The target is a putative lactoylglutathione lyase from Acholeplasma hippikon. Its binding site spans strands bearing aromatic side chains, loops rich in acidic and polar residues, and a helical stretch carrying leucines and a lysine.

Target sequence: MTMKVNQSFINFLSTDIIKTRNFYESLGLETAKEFSSDEVHTVKLTLDSYIIFVKKELLEKLVPAKIKNPVYNQNIFSMMLSSQSEVEYMKHKLSSLKINYKEVEEAYMYYLQFQDPNGYFVEIGYFKNA

Starting minibinder, 77 residues: SEEEKLDQSEAALKNLKAAAIARSAARNGESTANSIEIVKKAIKKLKKAGSSDMVQRALKKMQEILDELEEQLEEEQ

Predicted complex (target, then binder):
């Protein structure tokens, strides 16, 4: 039996919600304002999927744990855009914002790799036409 | 206060998420009537949390979800 996941919410600890909001909005990614406040910034990925960045104090209210010594460089999230032209546009945005990024060319995909203000790795790319 | 903002953000996240999950369940063939009751309860709980901007935006979205579900139920009958 294989279960279908129809909706997902993925939460990440954030060190600075304001910097995180400014970063993702400057890249042109959609904010779900209904899931956002001074303590949380939410990026809308699809109609029913979200990445939720949550400050420490709020996250500790959502789960039964205290967070000590968090590590941010162990997470990667990858967002595949519809087209090469959208990724090229993103590349120019990263350059104009002076965000350091690595270009990765593979047989079936091209993507840009960089870090957000929290230290999470971000990949934005597209699948090449076969 | 800062603690009140945190409490309201927590309530908004939990209750809007519950409403979105209920909508997804109805869209996947589970009881539309049950989803409506879940969303109504979530709205009532969130209204008690306060009136922050996030709470108000979440309530607006939850009302939109409720309206969608009620329209779906009417079509099913």
């Amino acid at each position: 039996m294989t279960m279908k996941v129809n909706q997902s919410f993925i939460n990440f600890l954030s060190t600075d919600i304001i910097k995180t909001r400014n970063f993702y909005e400057s890249l042109g990614l959609e904010t779900a304002k209904e899931f956002s406040s001074d303590e949380v910034h939410t990026v809308k990925l699809t109609l029913d999927s979200y990445i939720i960045f949550v400050k420490k104090e709020l996250l500790e209210k959502l789960v039964p744990a205290k967070i000590k010594n968090p590590v941010y460089n162990q997470n990667i999230f990858s967002m595949m855009l519809s087209s090469q032209s959208e990724v090229e546009y993103m590349k120019h945005k990263l350059s104009s914002l002076k965000i350091n990024y690595k270009e990765v060319e593979e047989a079936y995909m091209y993507y840009l790799q960089f870090q957000d203000p929290n230290g999470y790795f971000v990949e934005i790319g597209y699948f090449k036409n076969a | 206060s800062e603690e009140e903002k945190l409490d309201q953000s927590e309530a908004a996240l939990k209750n809007l998420k519950a409403a979105a999950i209920a909508r997804s369940a109805a869209r996947n063939g589970e009881s539309t009537a049950n989803s409506i009751e879940i969303v109504k309860k979530a709205i009532k709980k969130l209204k008690k949390a306060g009136s922050s901007d996030m709470v108000q935006r979440a309530l607006k979205k939850m009302q939109e979800i409720l309206d969608e579900l009620e329209e779906q139920l009417e079509e099913e009958q």

The binder's first helix ran along the site, while its third helix met the target loop around F35. Each candidate was made from the working design, the best so far, and compared with it. All structures and binding changes described here were computed, not observed in an experiment.

The first candidate, E3D/L13H, was predicted to weaken binding greatly. Binder E3 had formed a salt bridge with target K61, and binder L13 had grazed target F35, L58 and L62. The candidate could not be placed reliably on the target. A shorter acid may have fallen short of the lysine, or polar histidine may have suited its oily surroundings poorly.

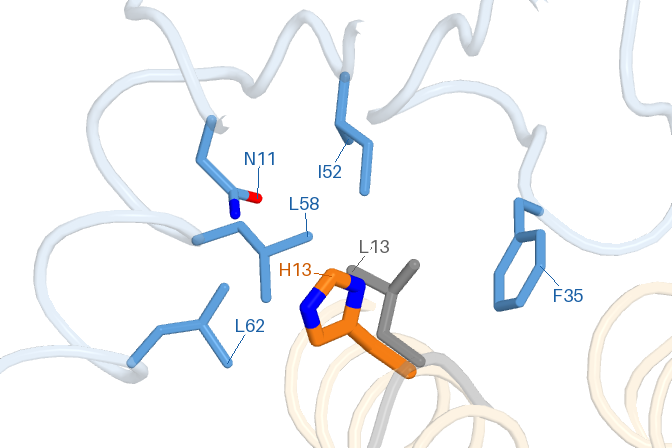
L13H is shown near target F35, L58 and L62, with the old side chain gray, the new one orange and target residues blue. The close-ups each come from a single predicted structure, whose polar contacts are dashed; only those that persist from model to model count as bonds in the text.

K17L was predicted to weaken binding. The binder's lysine had rested against target F9, and the leucine version gave no trustworthy complex. Lysine's long, flexible chain may fit beside an aromatic ring in a way that a branched one cannot.

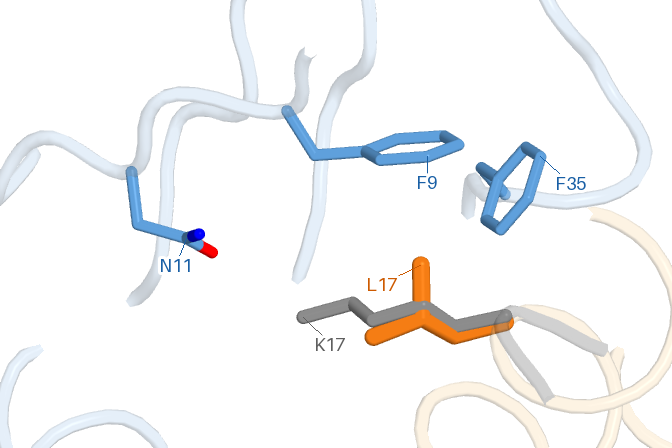
K17L is shown with target F9, N11 and F35.

L6V left predicted binding about the same and was not kept. Valine touched target E39, L58 and K61, just as leucine had. Elsewhere, new packing, including binder L13 against target V40, may have offset lost polar links to target D48 and N6.

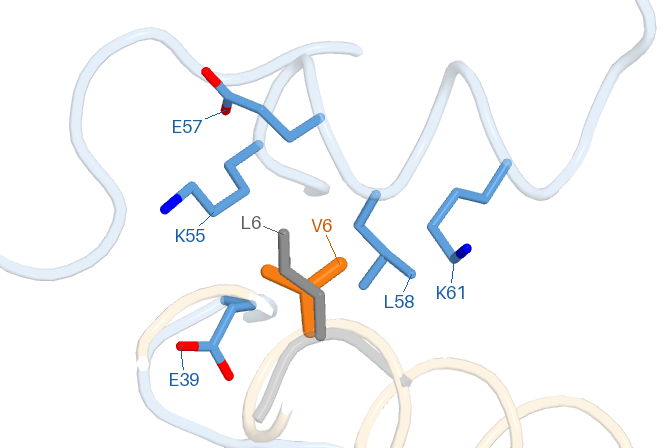
L6V appears beside target E39, L58 and K61.

With L16E, binding was predicted to weaken sharply. Binder L16 had lain against target E34 and F35. No dependable arrangement emerged for glutamate, which would plausibly repel the first and cover the second poorly.

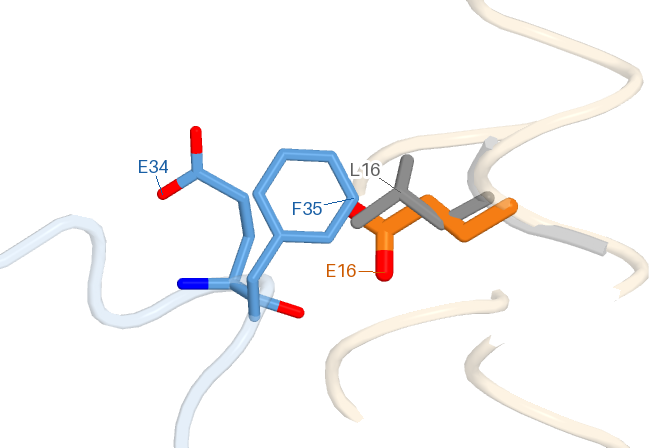
L16E is drawn with target E34 and F35.

The prediction for L6F was weaker binding. Leucine had fitted among target E39, L58 and K61, whereas the new complex was uncertain. Since the smaller valine was tolerated, an aromatic ring may have been too bulky here.

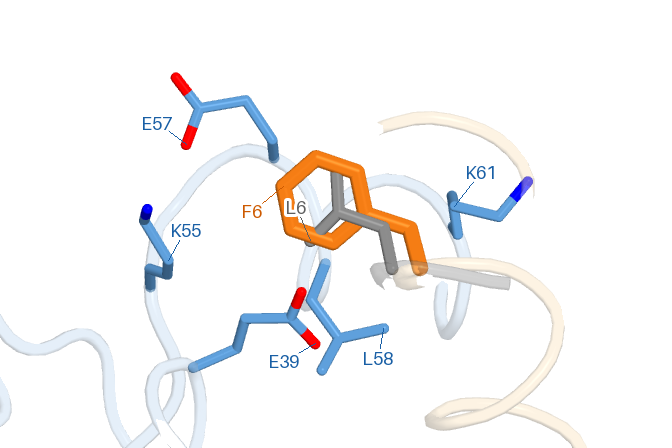
L6F is shown near target E39, L58 and K61.

M54F was predicted to strengthen binding and gave the new working design. Methionine, on the binder's third helix, had contacted target F35, S36, S37 and V40, and phenylalanine kept all but V40. A rigid, flat ring may sit better on this loop. The first helix also adjusted: binder L13 gained target V40 and binder S9 gained target L58, while polar links to target S37 and D48 were lost.

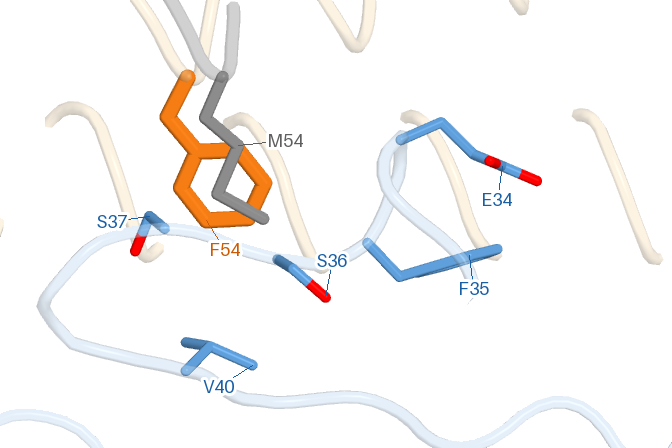
M54F appears with target F35, S36, S37 and V40.

L16I/K17L was expected to weaken binding substantially. Binder L16 had covered target E34 and F35, while binder K17 by now lay against target F9 and F35 and hydrogen-bonded to target N11. The new contacts could not be established, but leucine's side chain cannot make that bond. Isoleucine's share of the loss remained unknown.

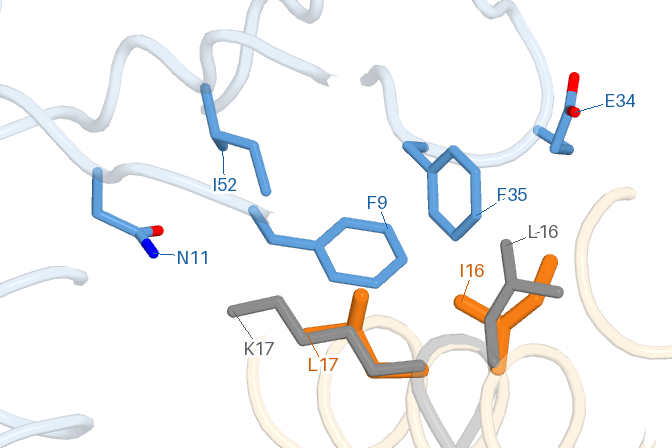
L16I/K17L is shown with target F9, N11, E34 and F35.

For L16K, the model predicted weaker binding. Lysine retained leucine's contacts with target E34 and F35, so the contacts alone did not explain the result. Placing a positive charge near an acid does not guarantee a gain.

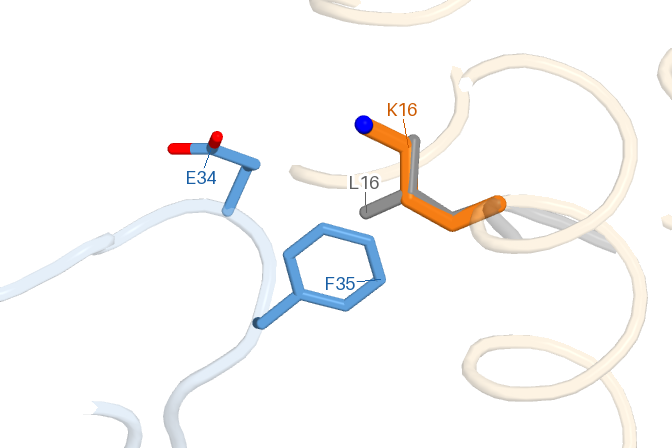
L16K is drawn beside target E34 and F35.

S9E/F54S was predicted to weaken binding. Binder S9 had hydrogen-bonded to target E39 and touched target L58, and binder F54 had covered target F35, S36 and S37. Without a reliable structure, two explanations remained plausible: glutamate brought like charges together, or serine left the loop uncovered.

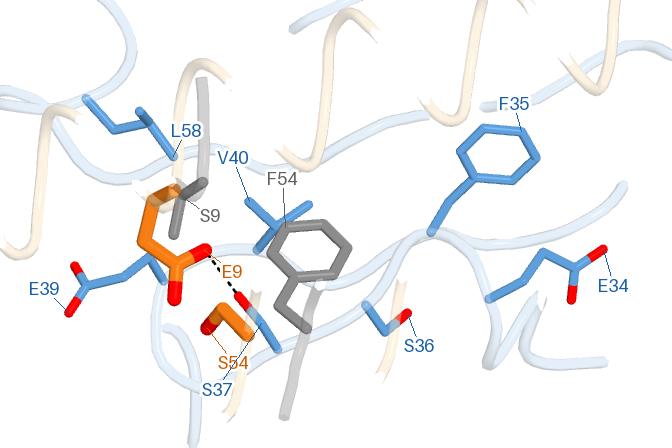
S9E/F54S appears with target F35, S36, S37, E39 and L58.

A20Y/I21S, on the first helix, strengthened predicted binding, and both edits were carried forward. Alanine had scarcely reached the target, whereas tyrosine nestled against target F9, E34, F35 and Y50 and hydrogen-bonded to E34. Serine gave up isoleucine's packing against target F9 and a backbone hydrogen bond with target Q7, but nearby binder S24 gained hydrogen bonds to target Q7 and D48. Filling the aromatic patch probably helped, although neither edit was tested alone.

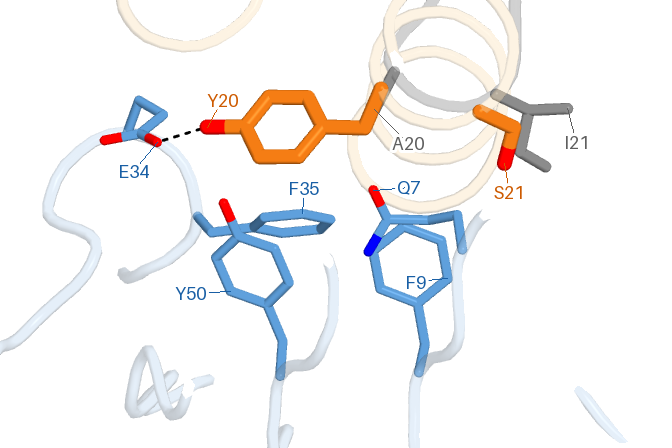
A20Y/I21S is shown among target Q7, F9, E34, F35 and Y50.

A12V/K14M was predicted to strengthen binding and joined the working design. Binder position 12 had no lasting contact with the target before or after, and methionine only brushed target L62, where lysine had packed. Binder Y20 also lost its packing against target E34. These contacts offered no explanation for the gain.

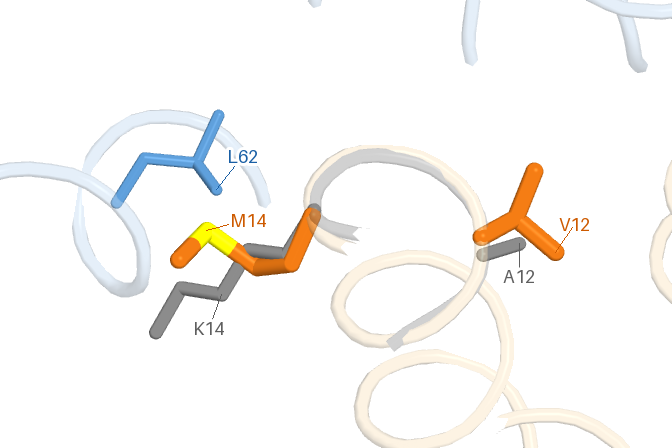
A12V/K14M is drawn with target L62.

Binding was predicted to weaken with E30R/R57Y. Binder E30, in a loop, had hydrogen-bonded to target N6, and binder R57 to the backbone of target K33 and S36. The new arginine found no stable partner, and tyrosine merely skimmed target E34. Binder S24 and N28 also lost bonds to target Q7 and N6, respectively, though S24 gained one to the N6 backbone. The thinner hydrogen-bond network was a likely cause.

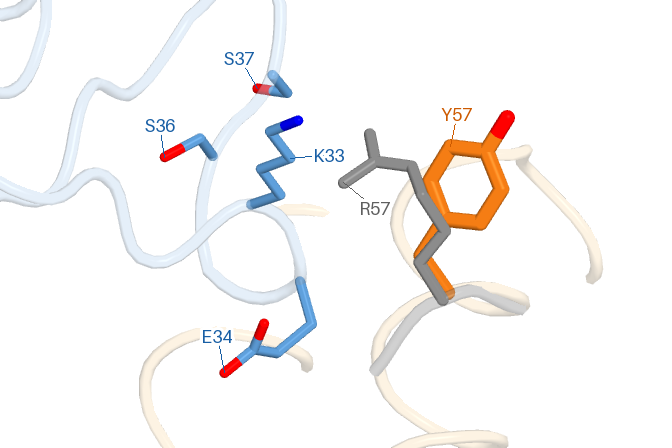
R57Y appears near target K33, E34, S36 and S37.

Y20I/R23Q was predicted to strengthen binding, and the working design took on both edits. Isoleucine lost tyrosine's hydrogen bond to target E34 but kept target F9, F35 and Y50 and added Q7, suggesting that nonpolar fit mattered more than the hydroxyl. Binder R23 had been only loosely in touch with target L47 and Y50, and glutamine made no persistent contact. Meanwhile, binder R27 regained a salt bridge with target D48. Either edit could have contributed.

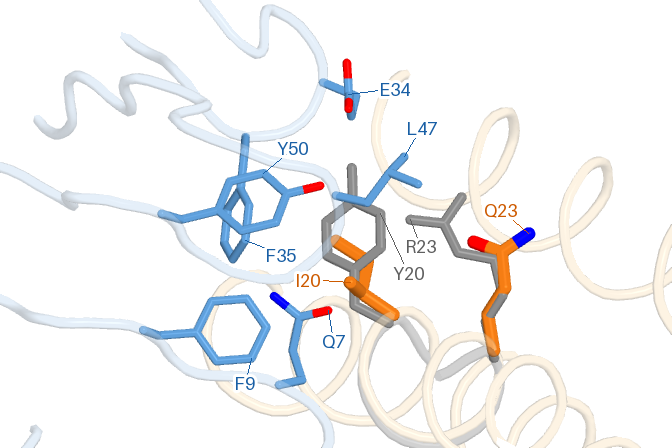
Y20I/R23Q is shown with target Q7, F9, F35, L47 and Y50.

K17W/F54S weakened predicted binding severely. Tryptophan still met target F9 but lost lysine's contact with target F35 and its hydrogen bond to target N11. Serine hardly reached the loop that phenylalanine had covered. Target F35 thus lost packing partners from both binder helices, which may explain the size of the drop.

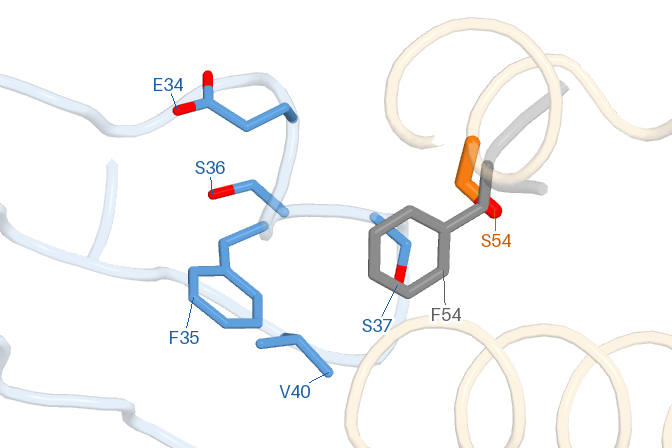
F54S is drawn beside target F35, S36, S37 and V40.

Much weaker binding was predicted for K17L/R27A. Leucine kept only target F9 among lysine's partners, and alanine gave up arginine's packing against target L47 and its salt bridge with target D48. K17L had already been unfavorable alone in the starting design, so the cost of R27A could not be separated out.

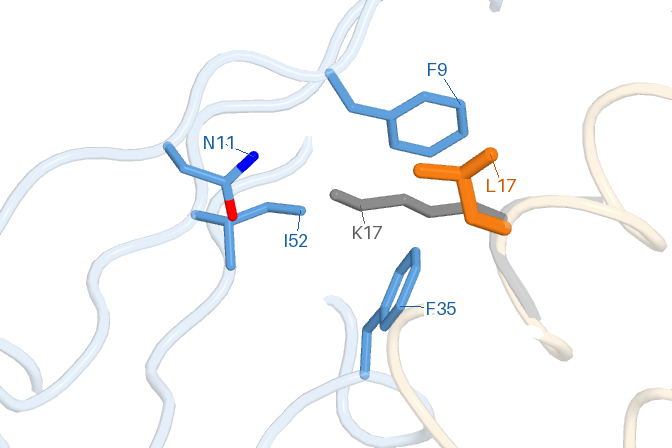
K17L appears among target F9, N11, F35 and I52.

L16R/R27Y was predicted to weaken binding greatly. Binder L16 had contacted target E34 and F35, and binder R27 target L47 and D48, but the candidate had no convincing bound position. Tyrosine cannot supply the positive charge for that salt bridge, and arginine, like the other charged residues tried at position 16, may have been a poor substitute for leucine's nonpolar surface.

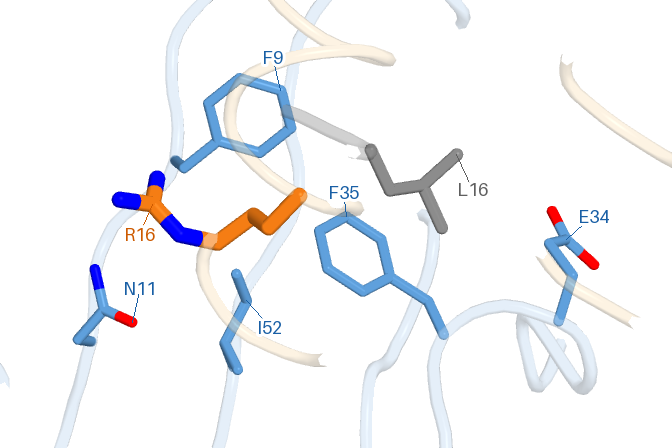
L16R is shown near target E34 and F35, with the candidate laid onto the earlier design's pose.

The best design overall was the one produced by Y20I/R23Q. It differed from the start by A12V/K14M/A20I/I21S/R23Q/M54F and was predicted to bind far more strongly, with a confidently modelled interface.

Final sequence: SEEEKLDQSEAVLMNLKAAISAQSAARNGESTANSIEIVKKAIKKLKKAGSSDFVQRALKKMQEILDELEEQLEEEQ

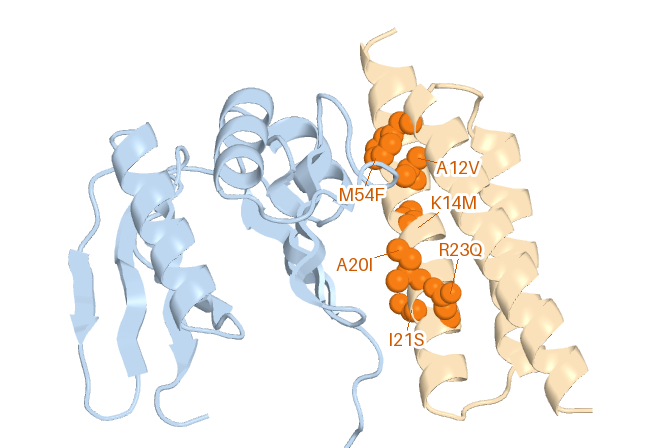
The whole final complex is shown with the target pale blue, the binder pale orange and side chains that differ from the start as orange spheres.

The predictions favored a binder that surrounds target F35 and covers neighboring F9 and Y50. That meant leucines at binder positions 13 and 16, a substantial nonpolar residue such as isoleucine at 20, and phenylalanine at 54. Lysine suited position 17, where it combined packing against the aromatic rings with a hydrogen bond to target N11. Toward the end of the first helix, position 6 accepted leucine or valine against target L58.

Around this core, the favored design kept polar partners: binder S9 for target E39, binder D7 and E10 for target K61, binder S24 and R27 for target D48, binder N28 and E30 for target N6, and binder R57 for the target's loop backbone. None of these was edited alone, so their individual worth was less certain. The predictions disfavored a charge at binder position 16, phenylalanine at 6 and leucine at 17. Paired edits also argued against histidine at 13, tryptophan at 17, an acid at 9, serine at 54, and removing the arginine at 27 or 57.